# Designing a minibinder for Down syndrome critical region protein 3

The target is Down syndrome critical region protein 3 from Rotaria, possibly a single domain of it.

Target sequence: MRKLLESTHKIDVPKFKISGNLDSLCCSITKPFSGELIVEESELPIKSIEVQLLRVETCGCAEGFSRDSTEIQNIQIGDGNVVRKIAIPILMLFPRTFTCPTLLTVNFKIEFELSIVLVFEDDRMVSENFPIKLTRY

Starting minibinder: RKYFDEKKEQDALEEFLEEYGISENSLIGKYLEYDDENDEVYVKDGNEDFFEEFEEALEEFYDEYIKDR

This is the structural model for those sequences.
């Protein structure tokens, strides 16, 4: 287990600490993404915990690059004020469309990120993004 | 620059674009021009480095997933 998300480096958020394990950051798109998450502490009740898959396109030339990020999957792993210090499983199927092997070239890229999103009962939100590499097999 | 794909290679191109989610609405797809009348895709002049990299990605896809079908 490691720290995934905490209030220490966030402005104007409740005190909280999230730990967990993302089983691999190099993932086959034919298998579920897996891991676990623990809410160690939270000053406010939690409304939801979500995992999002982001597709990030980068394209351009020496003049400059443009970047476009799209949410292509969202799952809820926690509904309401989840029990503290108990592991919550993460299991996410990659969507059929817009997921592909990570493609890195000089002039264009297709990359992916996982975003762990914590929503408090007062609707304040915090998130942390984790780059991942996708392969077909 | 304009590219004409053979029918078999055009099918591979369409599958590649679908698999990688590249369309005229995507950031990367804006570098590609699609000719609906001839079902062709090409890149604009002045984007030769982009095109070379795109062709290499497409060739790798074809070799790995299409050629041996």
């Amino acid at each position: 287990m490691r720290k995934l998300l905490e209030s220490t480096h966030k402005i104007d958020v409740p005190k909280f600490k999230i730990s967990g394990n993302l089983d691999s950051l190099c993932c086959s798109i034919t298998k579920p993404f897996s891991g676990e998450l623990i809410v160690e502490e939270s000053e406010l009740p939690i409304k939801s915990i979500e995992v999002q898959l982001l597709r990030v396109e980068t394209c351009g030339c020496a003049e400059g690059f443009s970047r476009d990020s799209t949410e292509i999957q969202n799952i809820q792993i926690g509904d309401g004020n989840v029990v503290r210090k108990i592991a919550i499983p993460i299991l996410m199927l990659f969507p059929r469309t817009f997921t592909c092997p990570t493609l890195l070239t000089v002039n264009f890229k297709i990359e992916f990120e996982l975003s762990i999103v914590l929503v408090f009962e007062d609707d304040r939100m915090v998130s942390e993004n984790f780059p991942i590499k996708l392969t077909r097999y | 620059r304009k590219y004409f794909d053979e029918k078999k290679e055009q099918d591979a191109l369409e599958e590649f674009l679908e698999e990688y989610g590249i369309s005229e609405n995507s950031l990367i797809g804006k570098y590609l021009e699609y000719d609906d009348e001839n079902d062709e895709v090409y890149v604009k002049d002045g984007n030769e480095d982009f095109f070379e990299e795109f062709e290499e990605a497409l060739e790798e896809f074809y070799d790995e997933y299409i050629k041996d079908r």

All structures and binding outcomes described here are computational predictions, not measurements.

## Helix 3 and its neighbors

The first variant is p.Ser26His + p.Tyr31Thr + p.Tyr65Gln. In the starting binder, loop residue Ser26 grazes target Glu57, and Tyr31 in helix 2 rests on target Cys59. Tyr65 in helix 3 lies against target Arg136 and Tyr137, hydrogen-bonding to the arginine.

Predicted binding is much weaker, so the starting design remains the incumbent, the design on which the next variant is built. No reliable bound structure emerges. Losing the aromatic rings may remove useful packing, but the replacements cannot be judged separately.

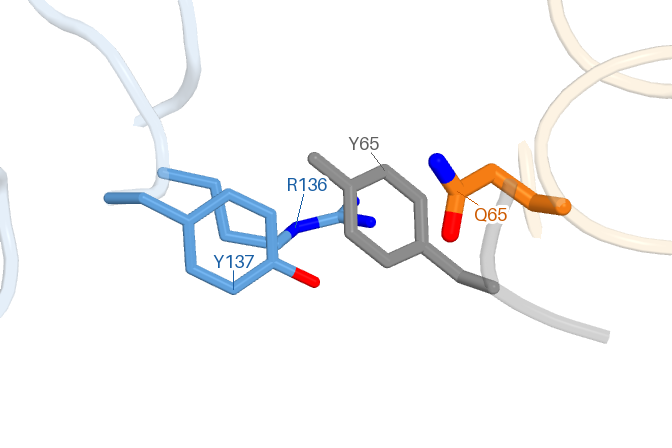
The p.Tyr65Gln replacement beside target Arg136 and Tyr137, with the old side chain in gray, the new one in orange and target residues in blue. In every panel, a dashed line is a polar contact in that particular model; the description keeps to bonds found in a majority of the models.

Next, p.Glu53Ser shortens a helix 3 glutamate that touches target Thr105, Val106 and Asn107 and forms hydrogen bonds along that stretch.

The replacement is predicted to improve binding, and this variant becomes the incumbent. Serine keeps the hydrogen bonds to the side chain and backbone of target Asn107, gives up Thr105 and Val106, and now meets Phe108. A smaller side chain may let the helix settle more comfortably against this surface.

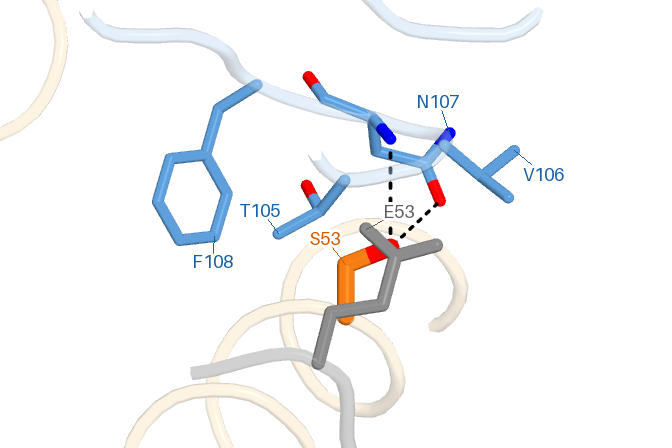
The p.Glu53Ser replacement with target Thr105, Val106, Asn107 and Phe108.

Also in helix 3 is p.Asp49Ala + p.Glu55Val + p.Phe61Tyr. Binder Asp49 only brushes target Asn107, Glu55 has no lasting contact, and Phe61 just reaches target Arg136.

The combination is computed to be favorable, and all three replacements join Ser53 in the incumbent. The backbone of Ala49 hydrogen-bonds to target Asn107, and binder Tyr31 gains contact with target Cys61. Neither Val55 nor Tyr61 steadily engages the target. A small shift in how the binder sits could explain the gain, though no single replacement can take the credit.

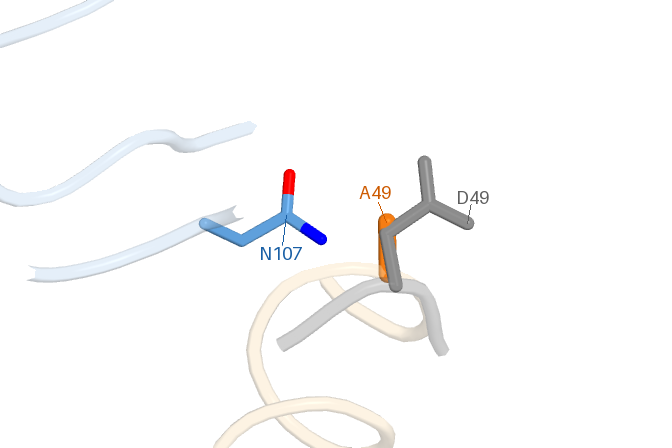
The p.Asp49Ala replacement next to target Asn107.

## The target loops at Leu103 and Ala62

In helix 1, p.Phe16Leu replaces a ring that rests against target Leu103.

This variant is predicted to bind much more weakly than the incumbent. Leu16 makes no stable target contact, and the links from binder Tyr31 to target Cys61 and binder Ala49 to target Asn107 disappear. Binder Ser53 and Glu56 pick up target Thr105, which does not compensate. Leucine is still hydrophobic, but probably lacks the reach to fill the ring's space.

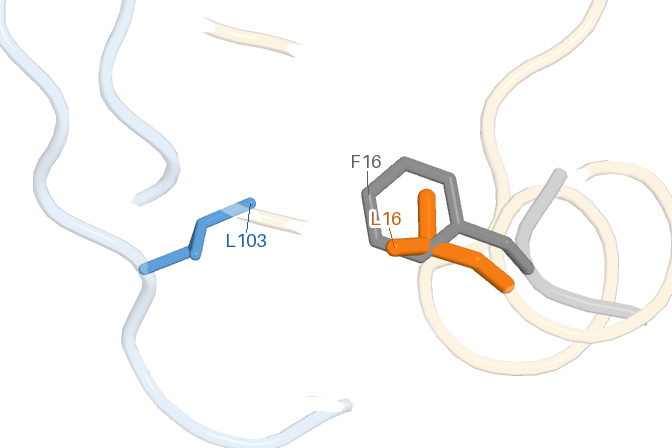
The p.Phe16Leu replacement beside target Leu103.

The variant p.Gly46Ile adds a branched side chain to a binder loop, where glycine lightly touches target Ala62.

It is expected to hurt binding greatly and is dropped. Ile46 finds no consistent partner, and binder Tyr31 loses target Cys61. These modest contact changes hardly explain so large an effect. Glycine can adopt backbone angles that isoleucine cannot, so the loop's shape may be at stake.

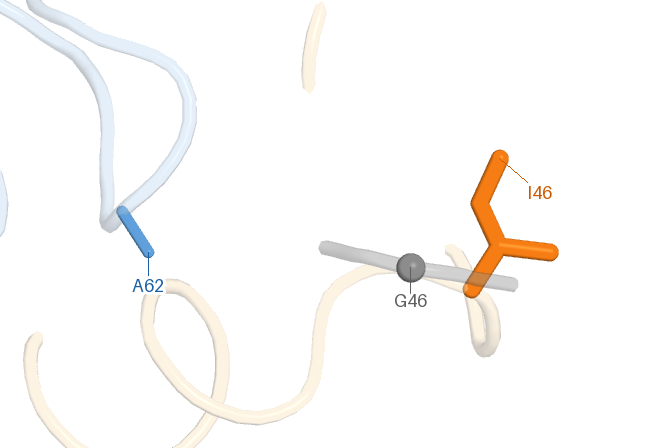
The p.Gly46Ile replacement near target Ala62.

## Helix 2 and the surrounding surface

In p.Asp11Glu + p.Glu14Lys + p.Leu27Glu, the two helix 1 positions start without lasting target contacts. Leu27 in helix 2 lies across target Glu57, Thr58, Cys59, Ser66, Arg67 and Asp68, with its backbone hydrogen-bonded to Glu57.

Predicted binding is weaker, and the incumbent stays. Glu27 keeps the backbone bond and adds a hydrogen bond to target Ser66, but covers less surface and brings its negative charge close to target Asp68. Binder Ala49 and Tyr65 also lose their hydrogen bonds to the target. Repulsion and poorer packing are plausible causes, although the helix 1 replacements could contribute.

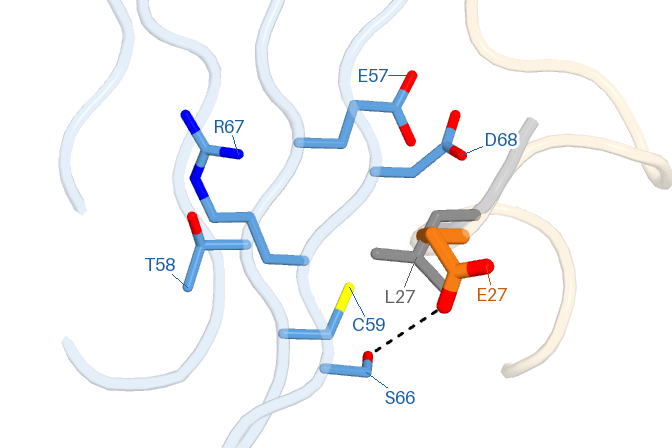
The p.Leu27Glu replacement with target Glu57 to Cys59 and Ser66 to Asp68.

With p.Asp63Glu, an acidic helix 3 residue that has no regular target contact grows by one carbon.

Predicted binding is essentially unchanged, and the incumbent keeps Asp63. Glutamate does not engage the target either, so a replacement that preserves charge presumably has little to disturb here.

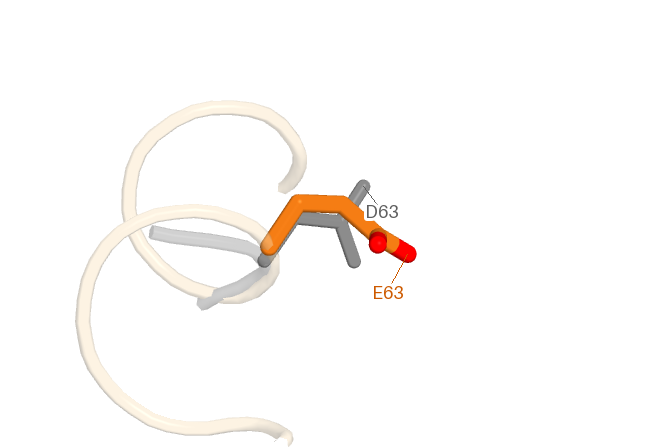
The p.Asp63Glu replacement, with no target residue near enough to draw.

The next variant is p.Ile22Lys + p.Leu27Pro + p.Asn47Ile. Alongside Leu27, which spans the target strands around Cys59 and Ser66, it changes two loop residues: Ile22, which touches target Ile110, and Asn47, which hydrogen-bonds to the backbone of target Ala62.

The set is computed to be strongly unfavorable and is not kept. Its placement on the target is too uncertain to assign contacts. Each replacement is a suspect: lysine puts charge at a hydrophobic contact, proline lacks a backbone amide hydrogen, and isoleucine's side chain cannot hydrogen-bond.

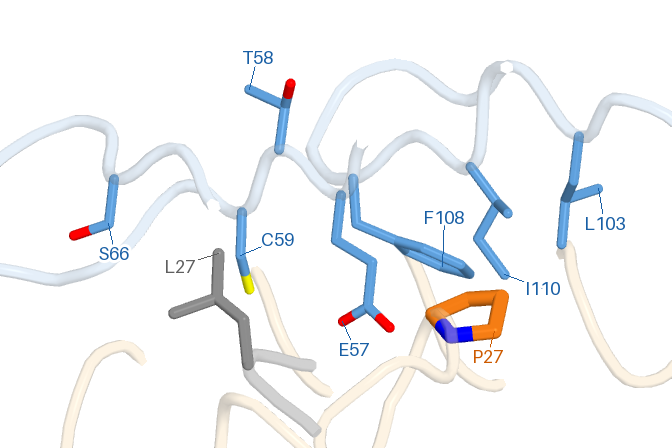
The p.Leu27Pro replacement laid onto the earlier design's pose, with target residues including Glu57, Cys59 and Ser66.

The variant p.Leu27Lys + p.Ile28Ala + p.Phe50Gly changes the same strand-spanning leucine and its helix 2 neighbor Ile28, which contacts target Glu57, Cys59, Phe108 and Ile110. From helix 3, Phe50 also presses on target Cys59 and Phe108.

Predicted binding is far weaker, leaving the incumbent in place. No dependable complex is obtained. Removing so much nonpolar bulk probably dismantles the surface that covers the target's hydrophobic patch, and glycine may also loosen helix 3.

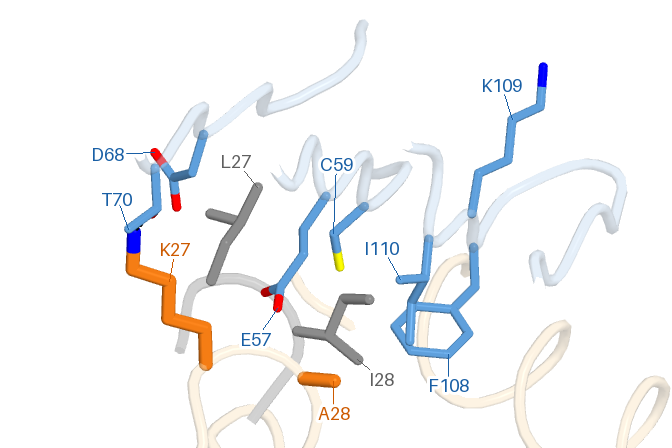
The p.Leu27Lys and p.Ile28Ala replacements, with target residues including Glu57, Cys59, Asp68, Phe108 and Ile110.

In p.Ile22Glu + p.Ser26Asn + p.Ala49Leu, the contacts involved are binder Ile22 against target Ile110, Ser26 at the edge of target Glu57, and the backbone hydrogen bond from Ala49 to target Asn107.

Together these are predicted to impair binding severely, and none is carried forward. The bound arrangement cannot be modelled with confidence. Both charges at binder position 22 have now appeared in much weaker predicted binders, which suggests a nonpolar preference, though neither came alone.

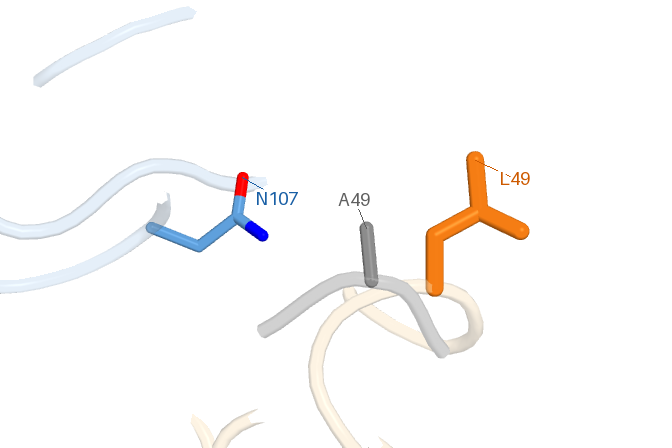
The p.Ala49Leu replacement laid onto the earlier design's pose, beside target Asn107.

## The patch around target Ile110

The single replacement p.Tyr20Leu alters a helix 1 residue that nestles against target Cys100, Pro101, Leu103 and Ile110, while its backbone hydrogen-bonds to target Arg55.

The variant is predicted to bind much more weakly, so tyrosine stays. Leucine preserves the backbone bond and most of the packing but misses target Pro101, and binder Tyr65 loses its hydrogen bond to target Arg136. As at binder position 16, leucine seems unable to stand in for a broad aromatic ring.

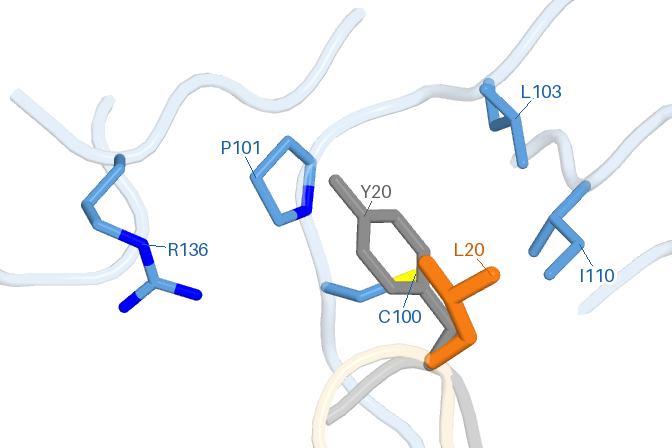
The p.Tyr20Leu replacement among target Cys100, Pro101, Leu103, Ile110 and Arg136.

Now p.Ile28Ala appears alone, trimming the helix 2 side chain that meets target Glu57, Cys59, Phe108 and Ile110.

It is expected to hurt binding and is set aside. Alanine retains the backbone hydrogen bond to target Glu57, but its packing is limited to Phe108. Binder Ile22 shifts from target Ile110 to Phe108, Phe16 leaves target Leu103, and Leu27 loses target Thr58. New hydrogen bonds from binder Tyr31 and Gly46 apparently cannot make up for an underfilled hydrophobic center.

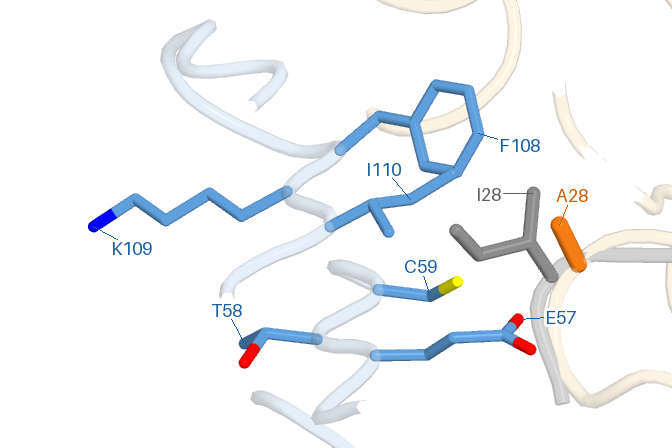
The p.Ile28Ala replacement with target Glu57 to Cys59 and Phe108 to Ile110.

## The face opposite target Asn107 and Phe108

The variant p.Leu27Ile + p.Ala49Glu + p.Ala57Ser changes the leucine lying across the target strands and two helix 3 alanines. Ala49 bonds through its backbone to target Asn107, and Ala57 sits against target Leu103 and Phe108.

The result is computed to be unfavorable, and the incumbent holds. Ile27 reaches the same residues as leucine, while Glu49 hydrogen-bonds to the backbone of target Ala62 instead of Asn107. Ser57 only skims the target, and binder Ser53 loses its bond to the target Asn107 backbone. This points tentatively to a less well seated helix 3.

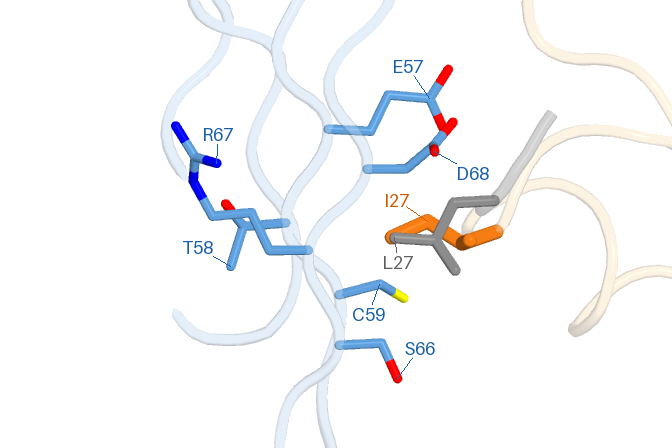
The p.Leu27Ile replacement with target Glu57 to Cys59 and Ser66 to Asp68.

Next, p.Ala49Asp + p.Leu58Val + p.Asp68Asn restores the original aspartate at the position bonded to target Asn107. Binder Leu58 in helix 3 and binder Asp68 in the terminal loop have no persistent target contacts.

Predicted binding is about the same, so the incumbent is retained. Asp49 keeps the backbone hydrogen bond, the other new residues make no lasting contact, and binder Ala57 loses target Leu103. The bond evidently does not require alanine, a further reason not to credit the earlier gain to Ala49 alone.

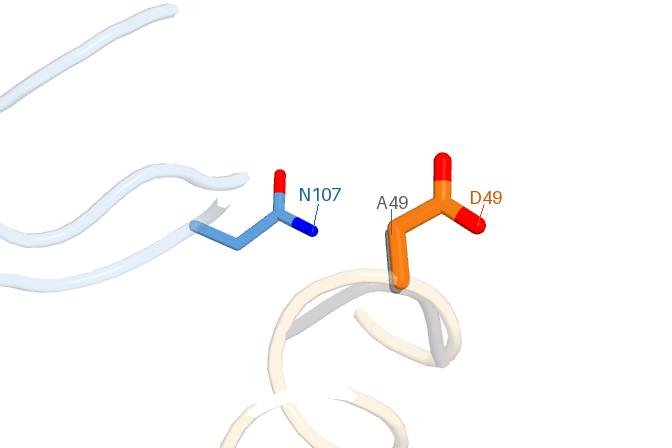
The p.Ala49Asp replacement next to target Asn107.

All of p.Phe54Arg + p.Ala57Asp + p.Tyr65Trp falls in helix 3. Phe54 leans on target Phe108, Ala57 touches target Leu103 and Phe108, and Tyr65 hydrogen-bonds to target Arg136.

This variant is predicted to bind far more weakly and is discarded. Arg54 hydrogen-bonds to the backbone of target Gly60, and Asp57 to target Thr105 and Asn107. However, Trp65 disengages, binder Phe16 loses target Leu103, and binder Tyr20 and Ile22 lose target Ile110. The new polar bonds probably do not repay the lost packing and the cost of placing charges against target Phe108.

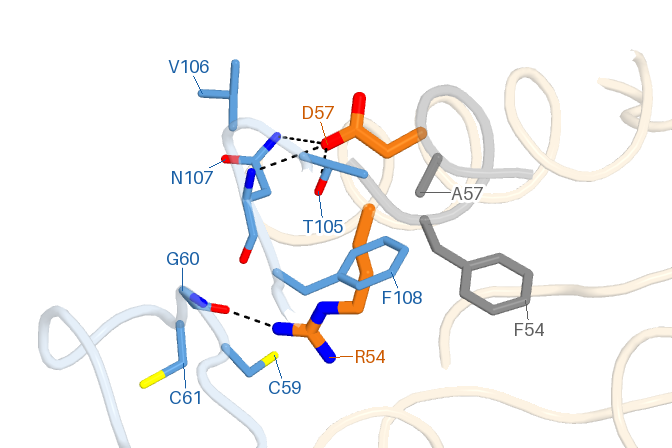
The p.Ala57Asp and p.Phe54Arg replacements near target Gly60, Thr105, Asn107 and Phe108, with the old binder laid onto the new pose.

On its own, p.Ala57Glu puts a long acidic side chain where the binder's alanine meets target Leu103 and Phe108.

It is predicted to impair binding, and alanine remains. The glutamate keeps both neighbors and adds target Thr105, but binder Phe16 loses its packing, and Ala49 and Tyr65 lose their hydrogen bonds to the target. Together with the serine and aspartate variants, this suggests a site suited to a small, nonpolar residue.

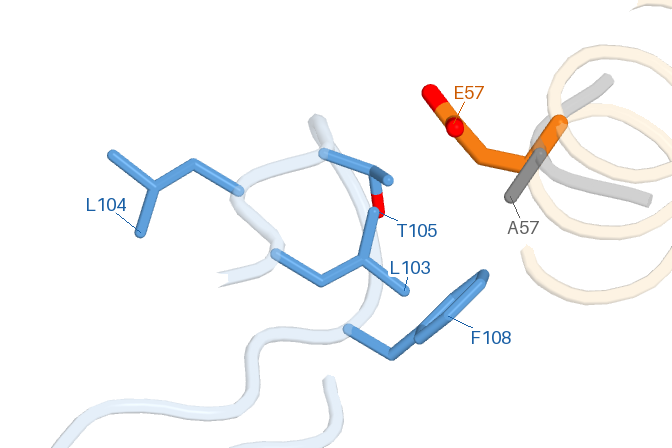
The p.Ala57Glu replacement with target Leu103, Leu104, Thr105 and Phe108.

The variant p.Ala49Met + p.Phe50Tyr + p.Tyr65Gln involves Ala49's backbone bond to target Asn107, Phe50's packing against target Cys59 and Phe108, and Tyr65's contact with target Arg136.

It is expected to hurt binding substantially and is not adopted. No convincing bound position is found. The added hydroxyl at position 50 may be hard to bury, and Gln65 may lose the arginine contact, but their effects cannot be separated from methionine's.

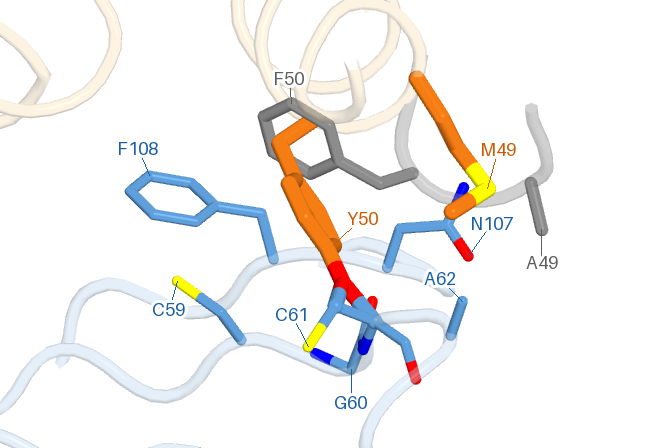
The p.Phe50Tyr and p.Ala49Met replacements with target Cys59 to Ala62, Asn107 and Phe108.

With p.Phe50Ile, a branched aliphatic side chain replaces the ring that bridges target Cys59 and Phe108.

Predicted binding is much weaker, and the incumbent stands. There is no trustworthy complex to inspect, but here the loss belongs to one position. Hydrophobicity alone appears insufficient: the site probably favors a flat, nonpolar ring, which would also fit the glycine and tyrosine variants.

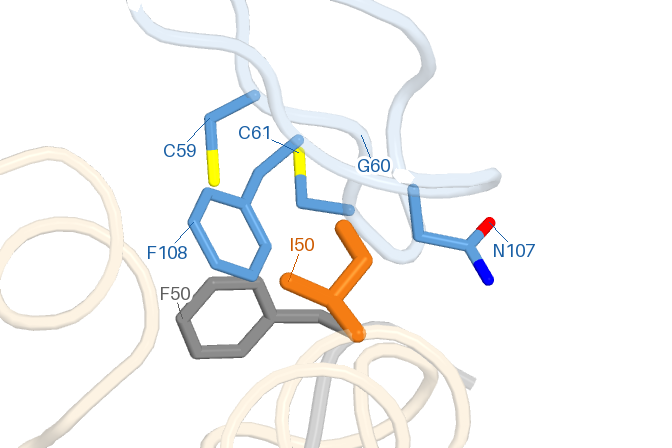
The p.Phe50Ile replacement laid onto the earlier design's pose, with target Cys59 to Cys61, Asn107 and Phe108.

## The whole interface

The best design overall carries p.Asp49Ala + p.Glu53Ser + p.Glu55Val + p.Phe61Tyr. It is predicted to bind much more tightly than the starting design, and its interface is modelled with confidence.

Final sequence: RKYFDEKKEQDALEEFLEEYGISENSLIGKYLEYDDENDEVYVKDGNEAFFESFVEALEEYYDEYIKDR

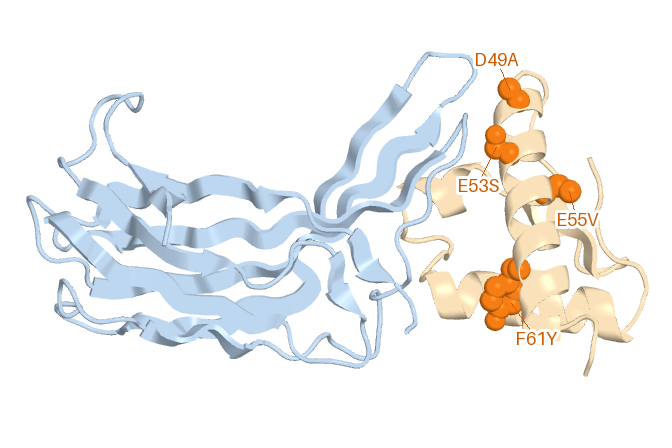
The final complex, with the target in pale blue, the binder in pale orange and side chains that differ from the start as orange spheres.

The predictions favor a binder that covers target Cys59, Leu103, Phe108 and Ile110 with well-fitted hydrophobic side chains. The clearest evidence supports aromatic rings at binder Phe16, Tyr20 and Phe50, and the bulk of Ile28. Nonpolar residues also appear preferable at binder Ile22, Leu27 and Phe54, as do tyrosines at 31 and 65, though these positions change only in combinations.

Elsewhere on the binder, the predictions favor small residues: serine at 53 to hydrogen-bond with target Asn107, alanine at 57 against target Leu103 and Phe108, and glycine at loop position 46. The modelled interface also retains hydrogen bonds from the binder's backbone to target Arg55 and Glu57, and a salt bridge from binder Glu19 to target Arg136. Binder position 49 appears to accept alanine or aspartate, and position 63 either acidic residue.

The predictions argue against swapping the central rings for aliphatic side chains, hollowing out the hydrophobic contacts, or placing charge among them, including an acid beside target Asp68. In these variants, new hydrogen bonds do not rescue predicted binding when that packing is lost.